The starting design is a nanobody that sits against the allergen Tha p 1-like, from Grapholitini, mainly through its CDR3 loop. All structures and changes in binding described here are predictions, not measurements.

Target sequence: MQLSIVLLICTGAHFAYSYDEKYDRIEIENIVANEDIHKAVNDCILGRIDCGPYWDEVRELAAEIAVDRCAHCTERQKVVVSTYISATKSKYPDTWRQIHQMFKKIPQKL

Starting nanobody: QGQLVESGGGLVQPGGSLRLSCADAGDTFSRSIMAWYRQAPGKERELVARIFSSGSTDYADFVKGRFTISRDNAKSTLYLQMNSLKPEDTAMYYCARLDFGDDTPSPNLYWGQGTRVTVSA

Backbone model:
């Protein structure tokens, strides 16, 4: 509730924020079902390729989610995250290890 | 109609060479991952090579240095130089473009119609 203090009076308007709803539209089920697309998304998350503005923002969001444990995820976004992690652990365990290790190296911004 | 049009296929003897081309009429070529796939009769389509927007490349194990993927962003054209061709390379070869797009919630994979390569004595 970073800026909720501005409305000090009215956290009743619920300045508890969620990540942008545009990320609810990620069709994660189709992504993990297609080997070529899944690998490309993995390379995007790892920063190995330029994935354009939307997926670059997804990569930045993934780092944020790793730090806050999806604290601001919508219900759909929780499904997206859990589905991606589960499928990637299963199908690409070495890649998942690299992704997980990359996010563990992100400094606590605290 | 974002069209990928392959050319350069044909009949060639074992040990011969072919160069495949794929013209991309779309406007996202330079930032897309481009790839060649092939499909032999009765088999599933399989990746041959891909080239990233950075120019980095990735090859299937069966290529073993015989094929070289390249791109010319100025001409929006993808290439596959195929050397030391073998009968088992006989297949329909497809160009593919994988777009992350500016605002698409899923990357999109587009296919050409294919060009036939036949390696026969």
């Amino acid at each position: 509730m970073q800026l909720s203090i501005v409305l000090l009076i009215c956290t009743g308007a619920h300045f508890a924020y969620s990540y942008d709803e545009k990320y609810d539209r990620i069709e994660i089920e189709n992504i993990v079902a297609n080997e070529d697309i899944h690998k490309a998304v993995n390379d995007c998350i790892l920063g190995r390729i330029d994935c354009g503005p939307y997926w670059d923002e997804v990569r930045e969001l993934a780092a944020e989610i790793a730090v806050d444990r999806c604290a601001h995820c919508t219900e759909r976004q929780k499904v997206v995250v859990s589905t991606y992690i589960s499928a990637t652990k299963s199908k690409y365990p070495d890649t998942w290890r690299q992704i997980h290790q990359m996010f563990k190296k992100i400094p606590q911004k605290l | 109609q974002g069209q990928l049009v392959e050319s350069g296929g044909g009949l060639v003897q074992p040990g011969g060479s072919l160069r495949l081309s794929c013209a991309d009429a779309g406007d996202t070529f330079s930032r897309s991952i481009m790839a060649w796939y092939r499909q032999a009769p009765g088999k599933e389509r399989e990746l041959v090579a891909r080239i990233f927007s950075s120019g980095s490349t990735d090859y299937a194990d069966f290529v073993k240095g015989r094929f070289t993927i390249s791109r010319d962003n100025a001409k929006s054209t993808l290439y596959l130089q195929m050397n030391s061709l073998k009968p088992e390379d006989t297949a329909m070869y497809y160009c593919a473009r994988l777009d992350f797009g500016d605002d698409t919630p899923s990357p999109n994979l587009y296919w050409g119609q294919g060009t036939r390569v036949t390696v026969s004595a």

Numbering is sequential along each chain, and residues belong to the binder unless marked as the target's. In CDR3, Phe100 and Pro107 cover a largely hydrophobic surface around target Val41 and Trp55. Framework Tyr37 hydrogen-bonds to target Asp36, and Arg50 of CDR2 forms a salt bridge with target Asp43. Each mutant is compared with the template, the best design so far.

## Mutant 1

Q: Does alanine in place of Pro107 weaken or strengthen the binder's grip?

A: It greatly weakens the predicted grip. Pro107 nestles among target Ile31, Ile37, Val41 and Trp55. The mutant cannot be placed reliably, but alanine probably offers less nonpolar surface and loosens the loop.

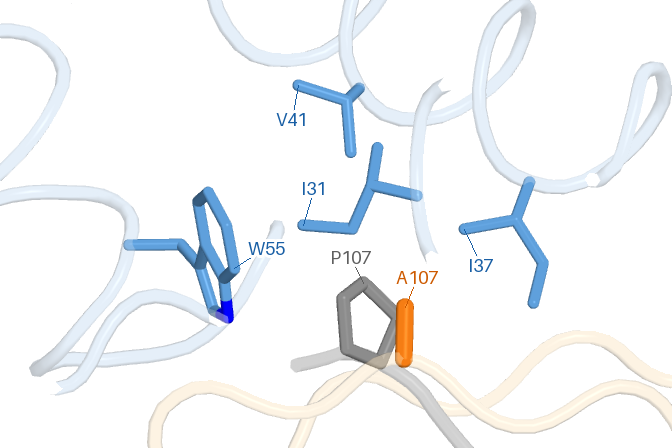
Alanine (orange) in place of Pro107 (gray), with target Ile31, Ile37, Val41 and Trp55 (blue). Each close-up shows one of several predicted models, with close polar atoms joined by dashes; the text follows the consensus of the predictions, so the two can differ.

## Mutant 2

Q: With valine in place of Phe100 and alanine in place of Pro105, is the complex more or less stable?

A: Far less stable, as modelled. In the template, Phe100 touches target Ala40, Val41, Cys44, Ile49, Cys51 and Trp55, while Pro105 rests on target Arg25. No dependable pose emerges. Smaller side chains may leave gaps, though neither mutation can be blamed alone.

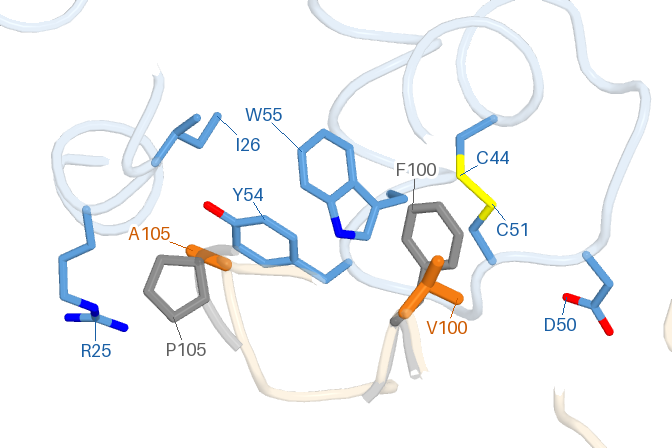
Valine in place of Phe100 and alanine in place of Pro105, with target Arg25, Cys44 and Trp55.

## Mutant 3

Q: Does tryptophan in place of both Phe52 and Pro105 cost any binding?

A: Yes, much predicted binding is lost. Phe52, in CDR2, lies against target Ile49, and Pro105 against target Arg25. Either bulky replacement might crowd the interface, but the mutant's placement is uncertain.

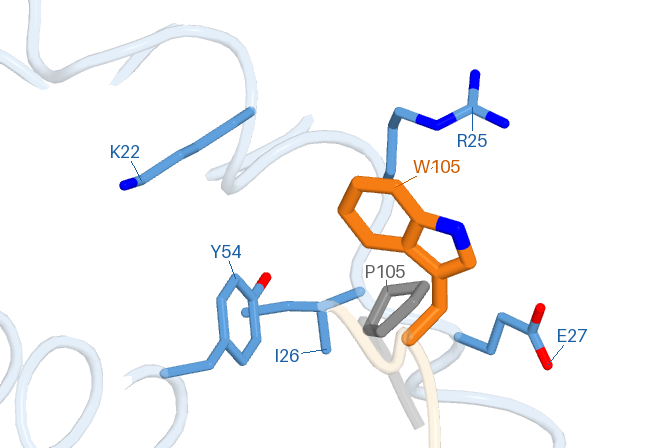
Tryptophan in place of Pro105, with target Arg25, Glu27 and Tyr54.

## Mutant 4

Q: Should phenylalanine in place of Pro105 improve the binder?

A: No, expect a decline. What replaces the contact with target Arg25 cannot be modelled reliably. Every mutant lacking Pro105 fares worse, suggesting that its ring helps shape CDR3.

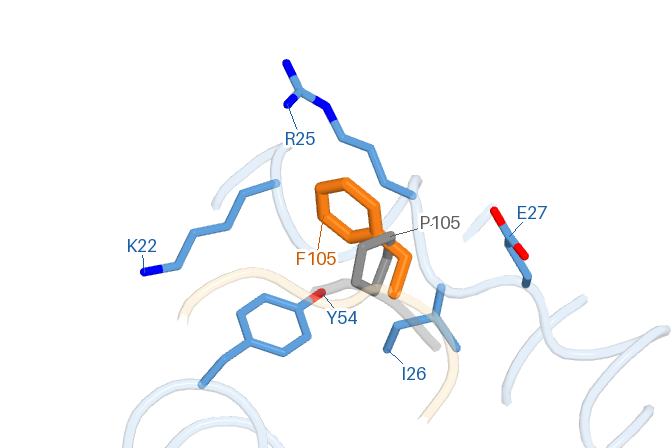
Phenylalanine in place of Pro105, with target Arg25, Glu27 and Tyr54.

## Mutant 5

Q: Do alanine in place of Ser32 and glycine in place of Asn108 weaken or strengthen the grip?

A: They strengthen the predicted grip, and both enter the template. Neither position, in CDR1 and CDR3 respectively, steadily contacts the target before or after, but Leu109 now meets target Ile37. Glycine may let the loop settle closer, though the two effects cannot be separated.

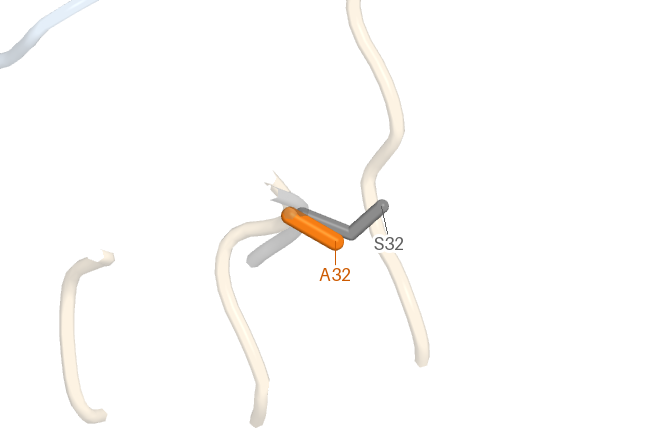
Alanine in place of Ser32, with no target residue near enough to draw.

## Mutant 6

Q: With threonine in place of Arg31, is the complex more or less stable?

A: Less stable, by prediction. Arg31, in CDR1, grazes target Asp50 and Pro53, whereas threonine makes no lasting contact. The positive charge may help by attracting that aspartate.

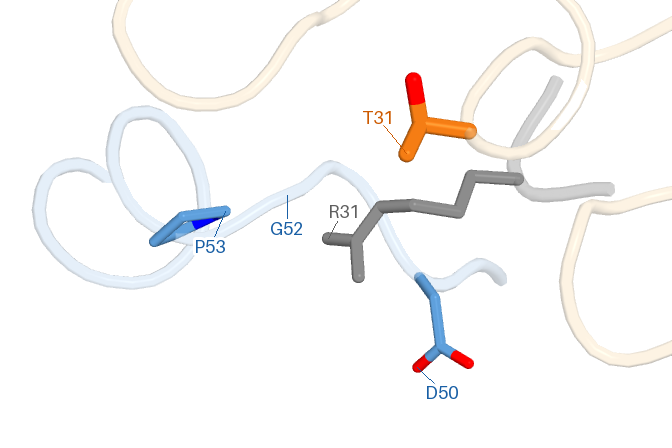
Threonine in place of Arg31, with target Asp50 and Pro53.

## Mutant 7

Q: Do alanine in place of Asp102 and glutamate in place of Ser106 cost anything?

A: Yes, computed binding falls. Asp102 rests on target Pro53 and shares a backbone hydrogen bond with target Tyr54; alanine only brushes them. Ser106 fits against target Glu27 and Ile31, which glutamate scarcely touches, perhaps because like charges repel. Either mutation could be responsible.

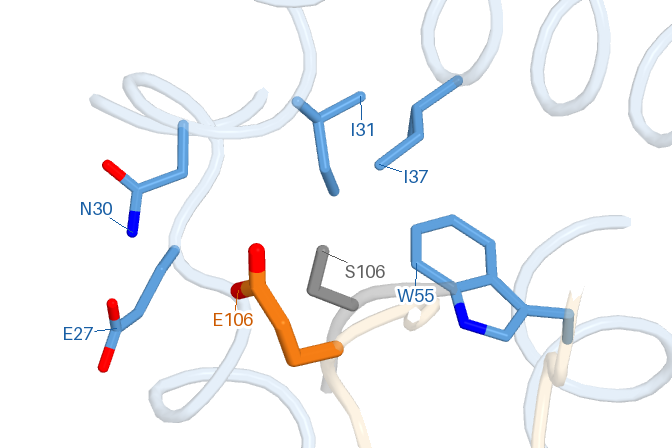
Glutamate in place of Ser106, with target Glu27, Asn30 and Ile31.

## Mutant 8

Q: Should we expect improvement from isoleucine in place of Asp103?

A: No, a decline is predicted. The template's Asp103 forms a salt bridge with target Arg25, while isoleucine merely skims target Tyr54. This CDR3 position seems to suit a small acidic residue better than a hydrophobic one.

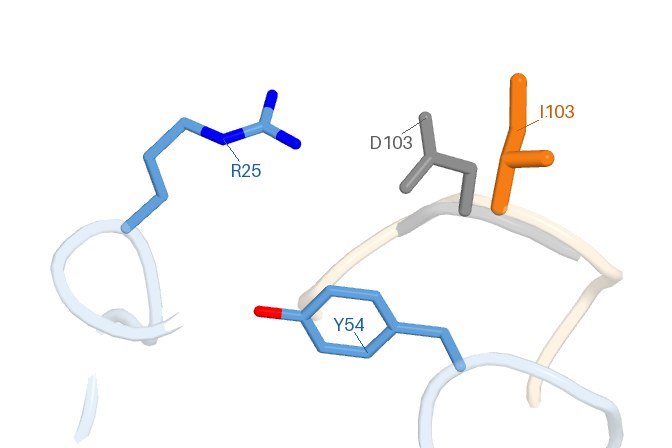
Isoleucine in place of Asp103, with target Arg25 and Tyr54.

## Mutant 9

Q: Does asparagine in place of Ser53 loosen or tighten the grip?

A: It loosens the modelled grip. Ser53, in CDR2, hardly reaches target Asp50, whereas asparagine hydrogen-bonds to that residue's backbone. The contacts do not explain the loss, though a new hydrogen bond need not repay the cost of displacing water.

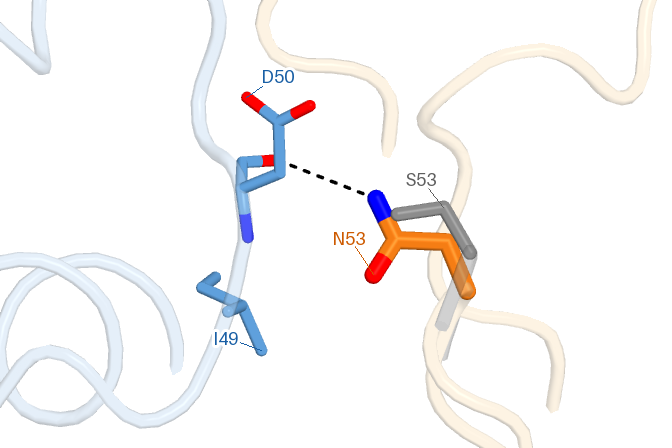
Asparagine in place of Ser53, with target Ile49 and Asp50.

## Mutant 10

Q: With methionine in place of Phe100 and isoleucine in place of Asp103, is the complex more or less stable?

A: Much less stable in the prediction. No trustworthy pose shows what becomes of the aromatic ring's pocket or the bridge to target Arg25. Ile103 alone does less harm, so flexible methionine is probably a poor substitute for the flat ring.

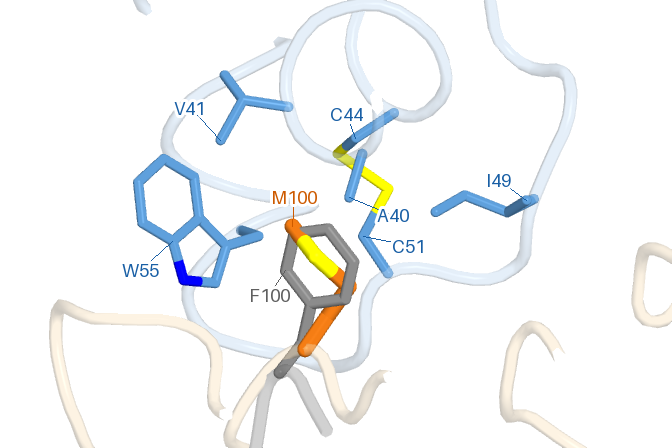
Methionine in place of Phe100, with target Val41, Cys44, Ile49 and Trp55.

## Mutant 11

Q: Does serine in place of Asp102 cost any binding?

A: Yes, predicted binding drops. Serine still rests on target Pro53, but the backbone hydrogen bond with target Tyr54 disappears. Aspartate may help hold the backbone in position.

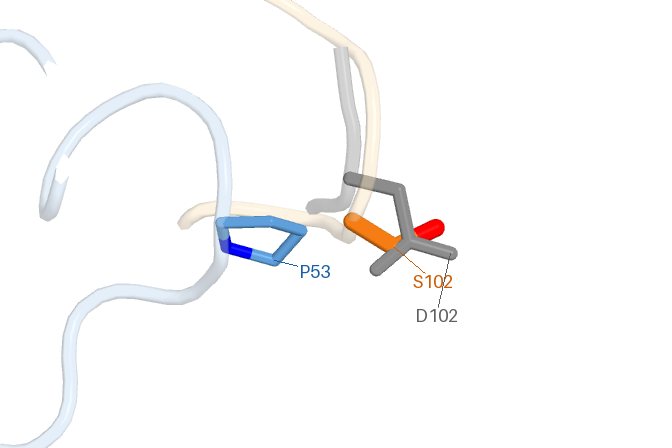
Serine in place of Asp102, with target Pro53.

## Mutant 12

Q: Should isoleucine in place of Leu98 improve the binder?

A: Yes, a large improvement is expected, and Ile98 joins the template. Leucine lies against target Ile37 and Ala40; isoleucine instead meets target Asp36 on the same helix. That shift alone does not explain the gain. Branching nearer the backbone may steady the base of CDR3.

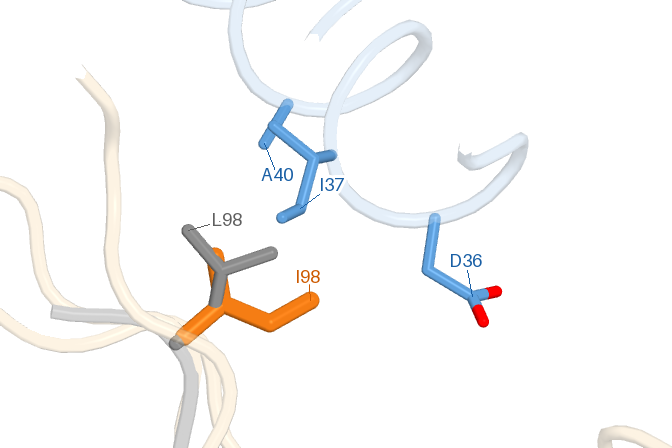
Isoleucine in place of Leu98, with target Asp36, Ile37 and Ala40.

## Mutant 13

Q: Do serine in place of Phe52 and tyrosine in place of Pro107 weaken or strengthen the grip?

A: They sharply weaken the computed grip. Serine gives up target Ile49 and just grazes target Asp50. Tyrosine keeps target Ile31 and Ile37 but loses target Val41 and Trp55. Elsewhere, Pro105 gains contacts while Ile33, Phe100 and Asp103 lose some. Disrupted hydrophobic packing, from either mutation or both, is a plausible cause.

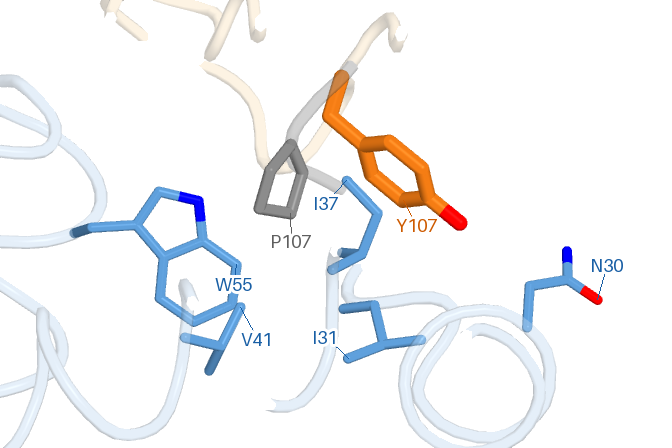
Tyrosine in place of Pro107, with target Ile31, Ile37, Val41 and Trp55.

## Mutant 14

Q: With glycine in place of Asp102, is the complex more or less stable?

A: It is predicted to be far less stable. Glycine keeps the backbone bond with target Tyr54 but loses target Pro53. Although Pro105 finds new contacts, its backbone bond with target Glu27 breaks, as do the links from Asp103 to target Arg25 and from Thr104 to target Trp55. Added flexibility probably lets the loop rearrange.

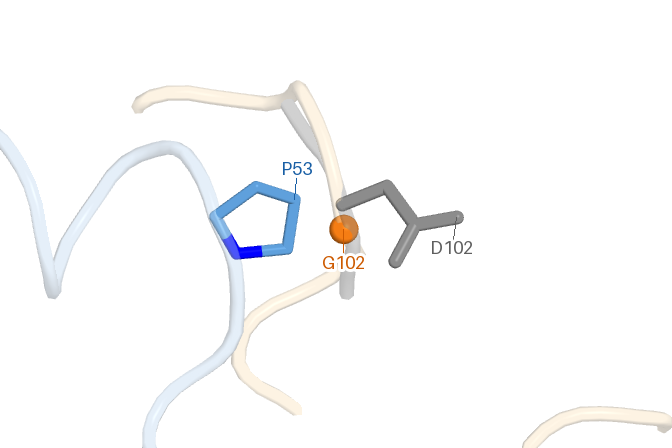
Glycine in place of Asp102, with target Pro53.

## Mutant 15

Q: Does tryptophan in place of Thr104 cost anything?

A: No, predicted binding roughly holds, and the template keeps threonine. Both residues hydrogen-bond to target Trp55 through their backbone, which may explain the tolerance. The bridge from Asp103 to target Arg25 is lost, suggesting that it is not essential.

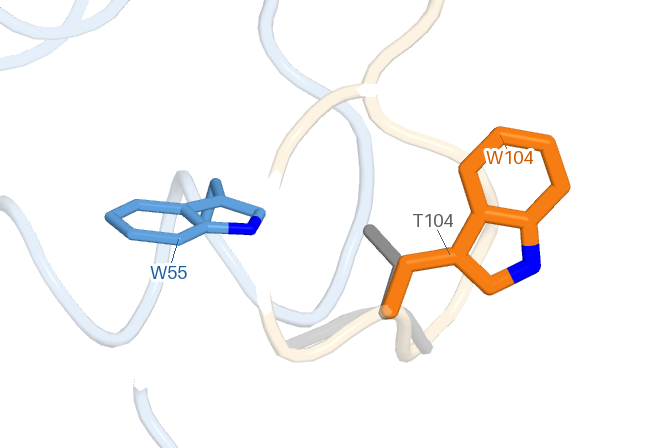
Tryptophan in place of Thr104, with target Trp55.

## Mutant 16

Q: Should tyrosine in place of Asp103 and threonine in place of Leu109 improve the binder?

A: No, expect a steep decline. Tyrosine trades the bridge to target Arg25 for a glancing contact with target Tyr54. Threonine hardly reaches target Asp36 and Ile37, which leucine covers, and the backbone bonds of Thr104 and Pro105 are lost or rearranged. Both mutations may contribute.

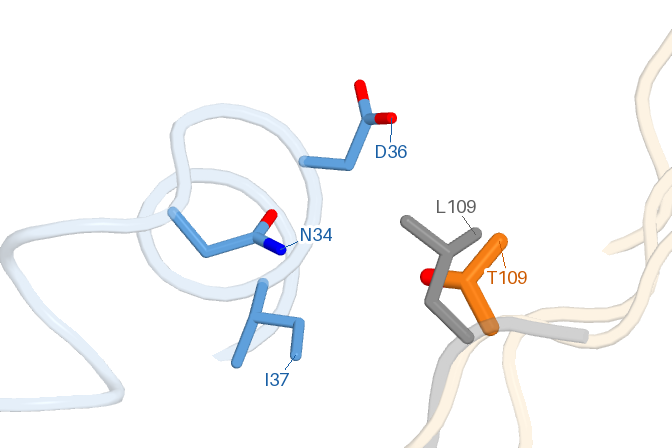
Threonine in place of Leu109, with target Asn34, Asp36 and Ile37.

## What the target favors

The best design is mutant 12, which carries Ala32, Ile98 and Gly108 and is predicted to bind far better than the start.

Final sequence: QGQLVESGGGLVQPGGSLRLSCADAGDTFSRAIMAWYRQAPGKERELVARIFSSGSTDYADFVKGRFTISRDNAKSTLYLQMNSLKPEDTAMYYCARIDFGDDTPSPGLYWGQGTRVTVSA

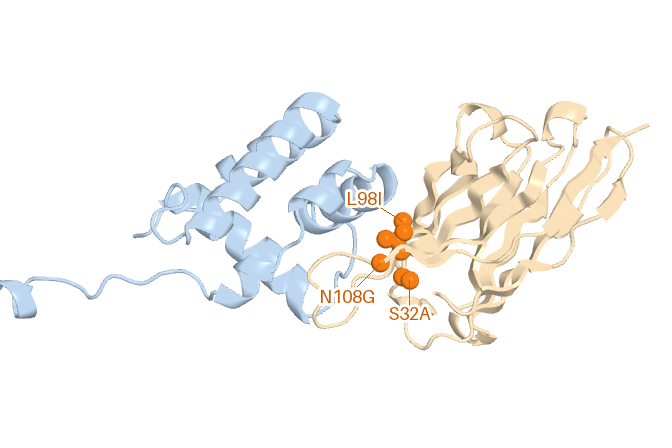
The final complex, with the target pale blue, the binder pale orange and the mutated side chains as orange spheres.

The predictions favor an interface carried by CDR3, with an aromatic ring at 100 and proline at 107 on the hydrophobic surface around target Val41 and Trp55. They prefer isoleucine to leucine at 98, proline at 105, aspartate at 102 and 103, and Ala32 together with Gly108. Phe52 and Leu109 supply nonpolar contacts, Tyr37 and Arg50 meet target aspartates, and arginine beats threonine at 31.

Position 104 tolerates bulk. The changes to avoid, by these predictions, are replacing the loop's prolines, removing the ring at 100, trimming Asp102 and putting a hydrophobic residue at 103.